Biochemist: This site poses a problem of mixed chemistry: tryptophan, methionine and valine offer greasy surface, but they lie among polar and charged groups that need partners if they give up their water. The target is an immunity protein 30 domain-containing protein from Clostridium, possibly a single domain of it, and the binder is a 90-residue miniprotein.

Target sequence: MTKNEVLDMLRSKVGHDDFEYIQEEMVSEIEQCENQFDFIEPILKLMEDNPDADFGVPGALTHFIENFSHKGYEELLLQSVRCKPTAHNVWLLHRAWNDANDPMHDEYENLAEYLKSMSNLSEDVKSQLEMF

Starting binder: MEEFTEEDKKFAKKILKIKKQYDLSTVKGVKDFLLDGVFLLNRSKASELMRELLKEFVKEVQKIIKENKNPMKPVEVALSEFFEKLAKLQ

The two are predicted to dock like this:
């Protein structure tokens, strides 16, 4: 499948009963691609665009993007959270923060503290920030 | 109520299913597991009894991690006891 075909399949199936299975299938397709890293930003965007959807805890897409930990994923995650904080990407930020030895740990913590100072966050985002 | 509900059994089953997705031999893996457990609890219909059980477990493990230079042996014991409790609900 092409990159666009994979992303279109994911977009069409968000919120459907079989979405957990579709995530697994699409990750399998992505893993056969040469430029797997190029899927991280569109996957984060899919999560931003569907803040109330269940992507799993974790889920196949989350496992896939976290395979790129310390390989550039975290910069894209920080960008996603800065652009549109949601309960899901704040939860991803907390997972990254859980590694106290990560050289970017202070950046995750600083972003979480900045978000806590904001007055216009939804209750589910505030709830995620309290878990830090 | 002093009894675990069917929703509590569903939550416990979900926790027991997902635990293999974590490296519970590491502090990060345990922290990720605790975080995701609370996230699942907040989306569940679990009773107040189950919520208190998870809350006390999370506090216990967080305290062990914070207070010990080498926390993984006592964390392993706490995890084993918690998983045994959840397995009894099945």
């Amino acid at each position: 499948m092409t990159k666009n075909e994979v992303l279109d399949m994911l977009r069409s199936k968000v919120g459907h009963d079989d979405f957990e299975y579709i995530q697994e299938e699409m990750v399998s397709e992505i893993e056969q691609c040469e430029n797997q890293f190029d899927f991280i930003e569109p996957i984060l965007k899919l999560m931003e665009d569907n803040p109330d959807a269940d992507f799993g805890v974790p889920g196949a897409l989350t496992h896939f993007i976290e395979n790129f930990s310390h390989k550039g994923y975290e910069e894209l995650l920080l960008q996603s959270v800065r652009c549109k904080p949601t309960a899901h990407n704040v939860w991803l930020l907390h997972r990254a923060w859980n590694d106290a030895n990560d050289p970017m740990h202070d950046e995750y913590e600083n972003l979480a503290e900045y978000l806590k100072s904001m007055s216009n966050l939804s209750e589910d985002v505030k709830s995620q920030l309290e878990m830090f | 109520m002093e009894e675990f509900t069917e929703e509590d059994k569903k939550f416990a089953k979900k926790i027991l299913k997902i635990k293999k997705q974590y490296d519970l031999s590491t502090v990060k893996g345990v922290k990720d597991f605790l975080l995701d457990g609370v996230f699942l609890l907040n989306r569940s219909k679990a009773s107040e009894l189950m919520r208190e059980l998870l809350k006390e477990f999370v506090k216990e493990v967080q305290k062990i991690i914070k207070e010990n230079k080498n926390p993984m042996k006592p964390v392993e014991v706490a995890l084993s006891e918690f998983f045994e409790k959840l397995a009894k609900l099945q």

Structural biologist: The structures and binding effects here all come from computation, so they are informed guesses and not measurements. In the starting model, the binder's second helix lies along the target's W91, H94, R95, N98 and M131 and reaches the loop carrying D54, V57 and P58. Each trial modifies the incumbent, the best design up to that point.

Biochemist: The first trial is D36->P. Binder D36 packs against target V57 and W91, hydrogen-bonds to W91 and forms a salt bridge with R95. In which direction does the substitution push binding?

Structural biologist: Predicted binding stays about where it is, and the starting design remains the incumbent. Proline keeps only the V57 contact, while binder Y22 gains packing on target P58 and a hydrogen bond to the V57 backbone. Those gains may offset the lost polar bonds.

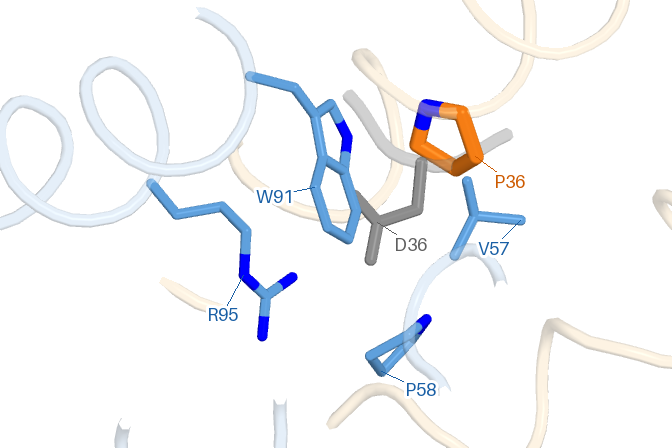
D36->P near target V57, P58, W91 and R95, with the old side chain gray, the new one orange and target residues blue. These views use one predicted model apiece and draw its polar contacts as dashes; the description keeps to bonds found in a majority of the models.

Biochemist: Binder Y22, in a loop, only grazes target V57, P58 and R95. Is Y22->W positive, negative or null for affinity?

Structural biologist: Negative, by prediction. No reliable bound arrangement emerges. The larger indole may not fit where the tyrosine ring does, but there are no contacts to confirm that.

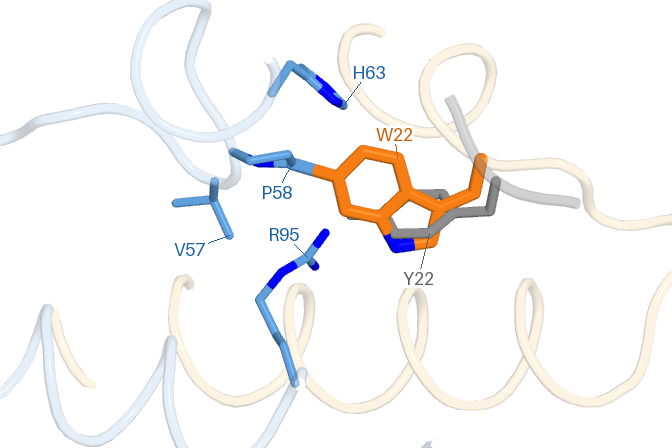
Y22->W with target V57, P58, H63 and R95.

Biochemist: Binder K28 hydrogen-bonds to the backbone of target R95 and rests against N98 and D99. How does K28->R rank against the incumbent?

Structural biologist: Below it in predicted binding, with the binder's placement uncertain. Arginine preserves the charge, so I infer that lysine's slimmer shape or its hydrogen-bond geometry matters here.

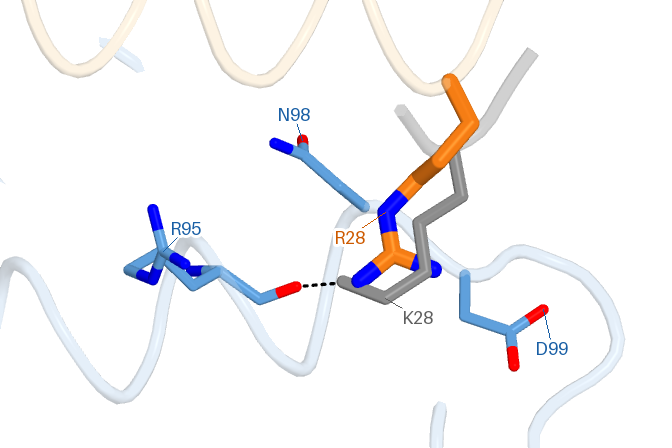
K28->R with target R95, N98 and D99.

Biochemist: Binder I18, in the first helix, brushes target V57, while L35 nestles against W91, H94, R95 and M131. Is complex formation favoured or disfavoured by I18->W/L35->M?

Structural biologist: Strongly disfavoured in the model, which cannot settle on a complex. One substitution adds bulk and the other removes a branch, and this trial alone cannot apportion the damage.

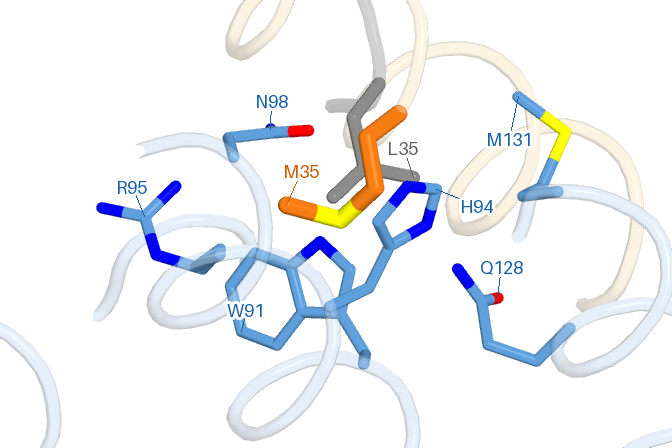
L35->M, part of I18->W/L35->M, with target W91, H94, R95, N98, Q128 and M131.

Biochemist: Does L35->F, putting a ring against that same patch of the target, leave it bound more firmly?

Structural biologist: No, much less firmly, the prediction says, and it gives no dependable docking. Phenylalanine is hydrophobic too, but its broad, flat ring probably fits poorly in a space that suits leucine.

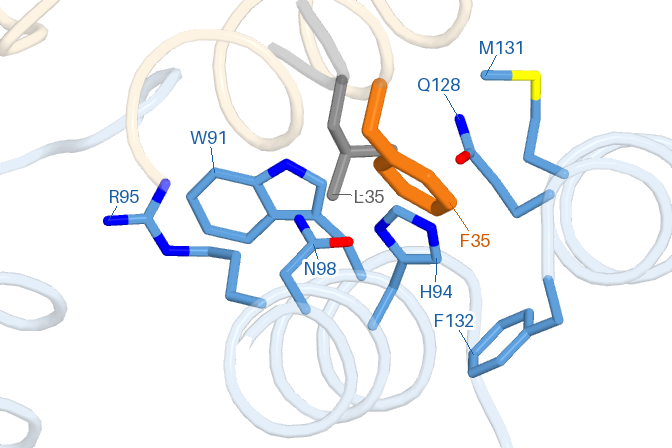
L35->F with target W91, H94, R95, N98, Q128, M131 and F132.

Biochemist: Binder Q21 lies against target P58 and hydrogen-bonds to H63, D32 hydrogen-bonds to N98, and Q62 has no lasting contact. Does Q21->K/D32->A/Q62->K make the association less stable?

Structural biologist: Yes, far less stable in the prediction, with no trustworthy bound structure. Alanine cannot make the side-chain bond to N98, and lysine may be a poor partner for H63. The binder also becomes more positive, so several explanations are possible.

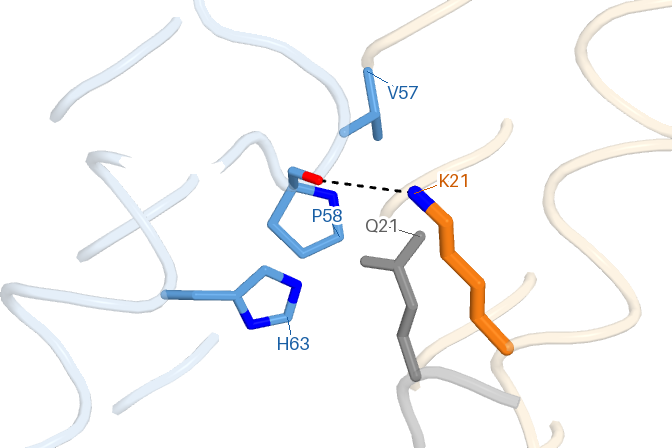
Q21->K, part of Q21->K/D32->A/Q62->K, with target V57, P58 and H63.

Biochemist: Binder R43 forms a salt bridge with target D54. Which way does R43->Y move binding?

Structural biologist: Downward, as computed. Tyrosine finds no steady partner on the target. A neutral ring cannot replace the ion pair, which is the likely cost.

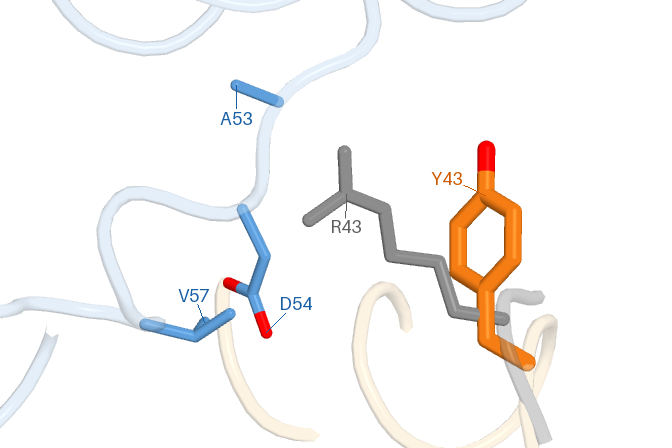
R43->Y with target A53, D54 and V57.

Biochemist: Now L35->M comes alone, at the leucine touching target W91, H94, R95 and M131. How do you rate it for affinity?

Structural biologist: Strongly negative in the model, again without a credible placement. So this substitution is sufficient for a large loss, whatever I18->W contributes. Methionine is similar in size and also hydrophobic, which suggests that leucine's compact, branched shape is what counts.

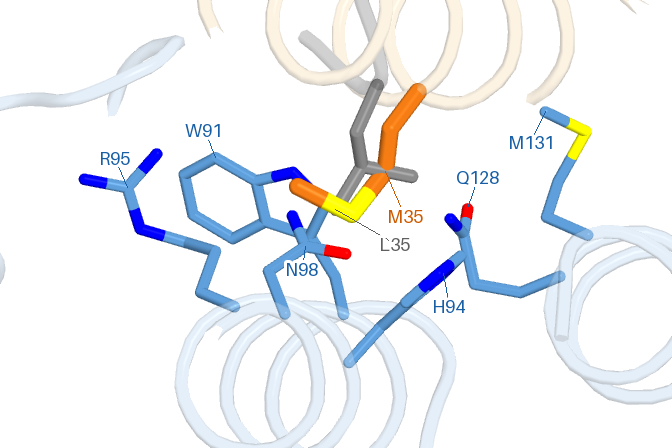
L35->M with target W91, H94, R95, N98, Q128 and M131.

Biochemist: Q21->E changes the binder amide that meets target P58 and H63 into a carboxylate. Where does it rank?

Structural biologist: Above the incumbent in predicted binding, so E21 is carried forward. Glutamate keeps both contacts, binder Y22 now packs on P58, and binder K31 gains a backbone hydrogen bond with target N98. A carboxylate of the same reach may accept a hydrogen bond from histidine more strongly, especially if the ring is protonated.

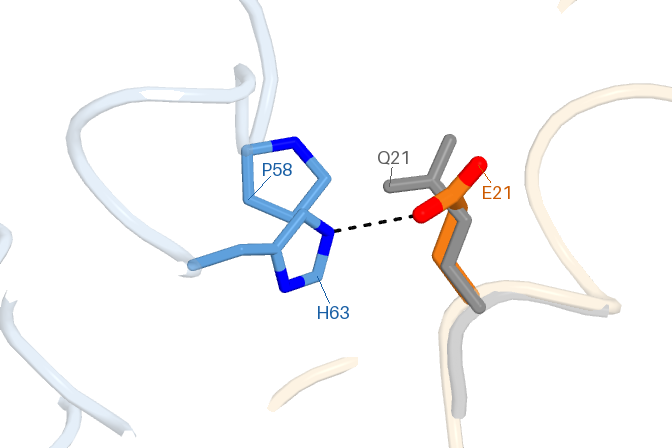
Q21->E with target P58 and H63.

Biochemist: Binder K28 meets target R95, N98 and D99, and L40 covers V57. Does K28->E/L40->Q favour the complex?

Structural biologist: It is predicted to disfavour it heavily, and the binding mode is unresolved. Glutamate cannot donate lysine's hydrogen bond and brings negative charge near D99, while glutamine puts a polar group against valine. Either or both could be responsible.

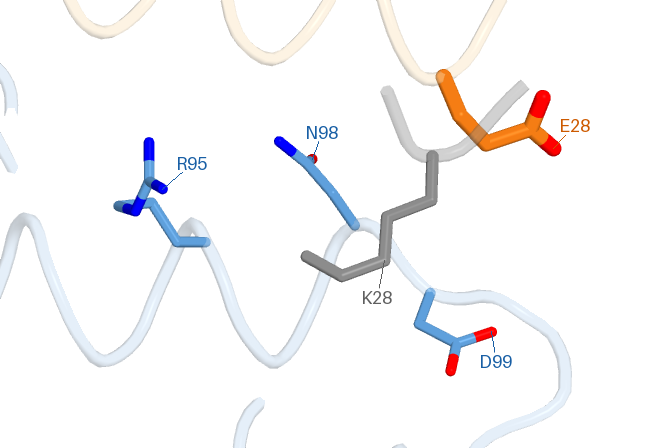
K28->E, part of K28->E/L40->Q, with target R95, N98 and D99.

Biochemist: In the incumbent, binder Y22 rests on target P58. Is the target held more firmly with Y22->H?

Structural biologist: No, the modelled grip is weaker. Histidine leaves P58 and only skims R95. Aromatic rings often pack well on proline, but since both a larger and a smaller ring fare worse, tyrosine's particular dimensions seem to suit this spot.

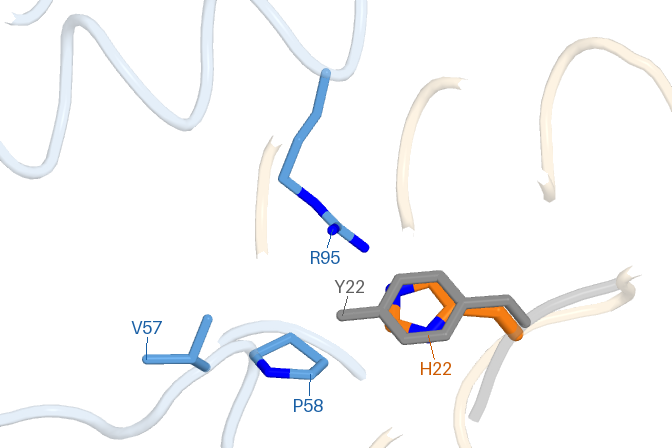
Y22->H with target V57, P58 and R95.

Biochemist: L35->D puts a charge where the binder's leucine meets target W91, H94, R95 and M131. Is the association less stable?

Structural biologist: Yes, much less, according to the model. Aspartate touches H94 and hydrogen-bonds to H94 and N98, but gives up W91, R95 and M131. Binder F39 picks up target H88, N42 bonds to Q128, and K55 pairs with E130, while binder E21 and Y22 lose their hold around P58 and H63. The new contacts apparently cannot repay the loss of leucine's fitted packing.

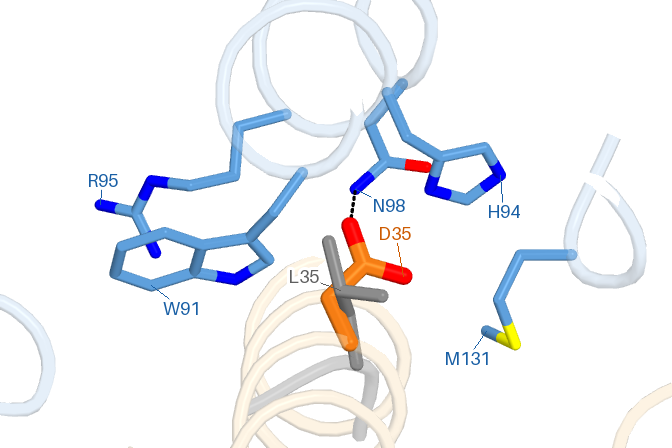
L35->D with target W91, H94, R95, N98 and M131.

Biochemist: Binder L79, in the fourth helix, has no persistent contact with the target. In which direction does L79->I push binding?

Structural biologist: Upward in the prediction, and I79 joins E21 in the incumbent. Isoleucine makes no steady contact either, so the interface does not explain the gain. A change in the binder's own packing is one possibility.

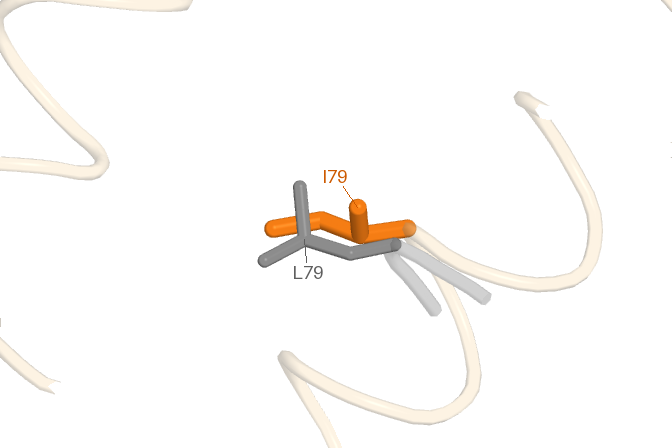
L79->I, with no target residue near enough to draw.

Biochemist: Binder Q62, in the third helix, also lacks a steady target partner. Is Q62->K alone positive, negative or null?

Structural biologist: Negative for computed affinity. Lysine gains no partner, and binder E21 and Y22 both lose their packing on target P58. The effect looks indirect, and the contacts do not reveal how it travels.

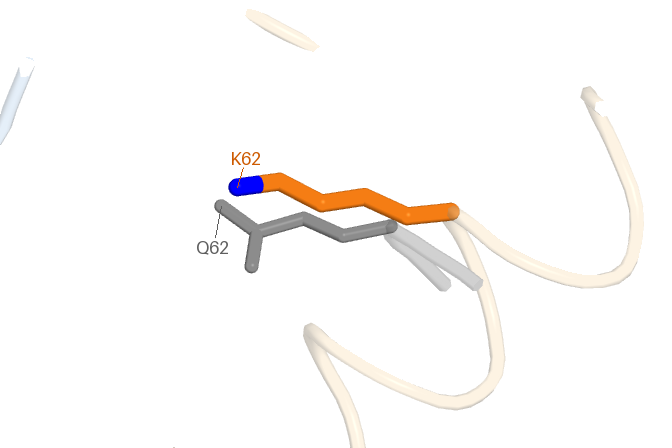
Q62->K, with no target residue near enough to draw.

Biochemist: Binder D32 bonds to target N98, L35 sits against W91, H94, R95 and M131, and L40 touches V57. How does D32->K/L35->Y/L40->I compare with the incumbent?

Structural biologist: Its predicted binding ranks far below, and the binder shifts on the target. K32 touches N98 without the hydrogen bond, and I40 keeps V57. Y35 packs against W91, H94, Q128, M131 and F132 and bonds to Q128. Binder F39 reaches target A87 and H88, and N42 reaches D124, but binder E21 and Y22 lose their contacts around P58 and H63. Tyrosine may be displacing the helix, though no substitution is isolated here.

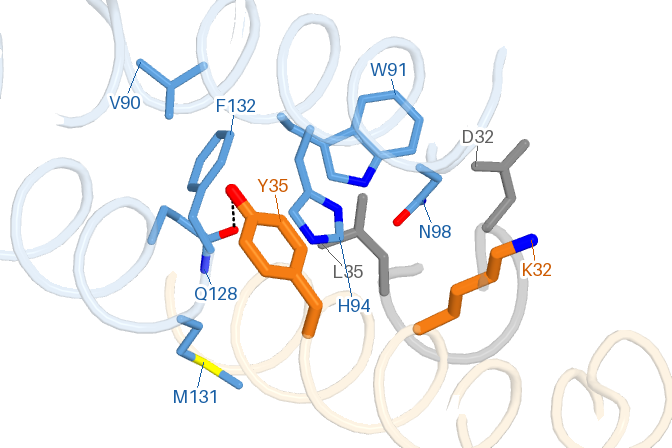
L35->Y and D32->K, part of D32->K/L35->Y/L40->I, with target V90, W91, H94, N98, Q128, M131 and F132.

Biochemist: Binder N42 is only just in reach of target M131. Neither L24, in a loop, nor L53, in the third helix, makes steady contact. Is the complex favoured or disfavoured by L24->F/N42->K/L53->E?

Structural biologist: Favoured, by prediction, and all three enter the incumbent. K42 packs along M131 and hydrogen-bonds to both the side chain and backbone of target S127, while F24 and E53 stay out of contact. Lysine's long reach and donor tip offer a plausible reason, but the gain belongs to the set.

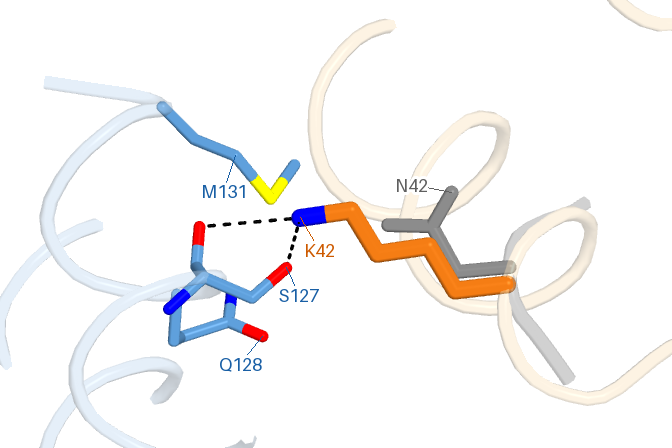
N42->K, part of L24->F/N42->K/L53->E, with target S127, Q128 and M131.

Biochemist: Binder K31 packs on target N98 and makes a backbone hydrogen bond with it. F83, in the fourth helix, has no stable target contact. Does K31->L/F83->L hold the target more firmly?

Structural biologist: Yes, more firmly in the model, and both are kept. L31 preserves the packing and the backbone bond, neither of which needs a charge, and L83 makes no steady contact. With the contacts unchanged, the cause of the gain is unclear, and neither substitution can claim it alone.

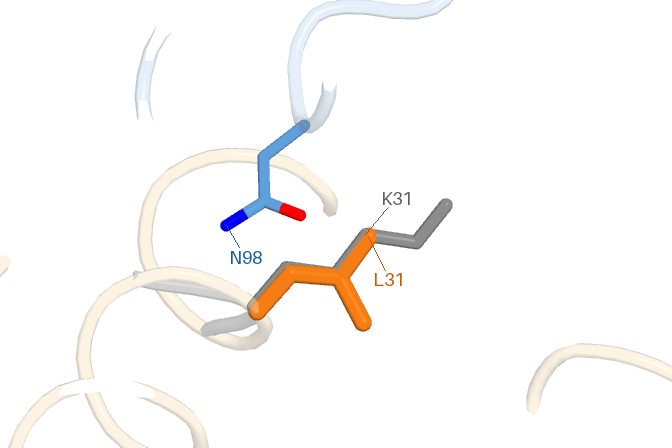
K31->L, part of K31->L/F83->L, with target N98.

Biochemist: Which design comes out best overall?

Structural biologist: The one carrying Q21->E/L24->F/K31->L/N42->K/L53->E/L79->I/F83->L. Its predicted binding is far better than that of the start, and its interface is modelled with confidence.

Final binder: MEEFTEEDKKFAKKILKIKKEYDFSTVKGVLDFLLDGVFLLKRSKASELMREELKEFVKEVQKIIKENKNPMKPVEVAISEFLEKLAKLQ

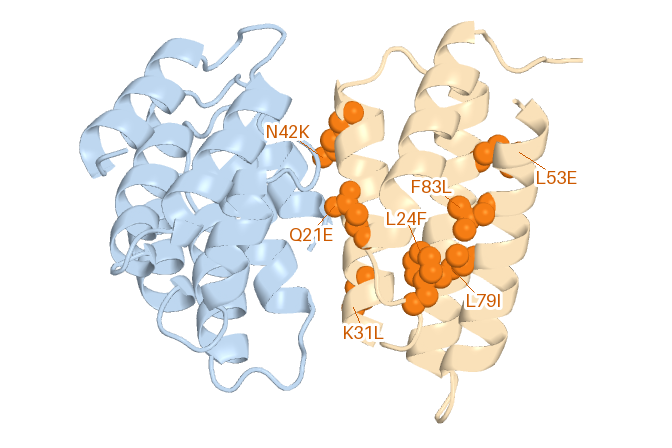
The whole final complex, with the target pale blue, the binder pale orange and side chains that differ from the start as orange spheres.

Biochemist: What does this target want from a binder?

Structural biologist: The predictions favour a helix with leucine at binder position 35, fitted against target W91, H94, R95 and M131. Binder V38, F39 and L40 extend the hydrophobic face over M131, W91 and V57, although none is tested alone.

Around that face they favour well-matched polar partners: binder E21 for target H63, K28 for the R95 backbone, and R43 for D54. Binder D32 bonds to target N98, L31 packs on it, and K42 bonds to S127, but the evidence for these comes from combined substitutions. Binder D36 pairs with target W91 and R95, yet proline there does about as well.

The predictions argue against flexible, aromatic or charged replacements for L35, other rings at Y22, arginine at 28, tyrosine at 43 and lysine at 62. They also warn against accepting new contacts at the cost of the established fit, or assuming that positions away from the target, such as 62 and 79, make no difference.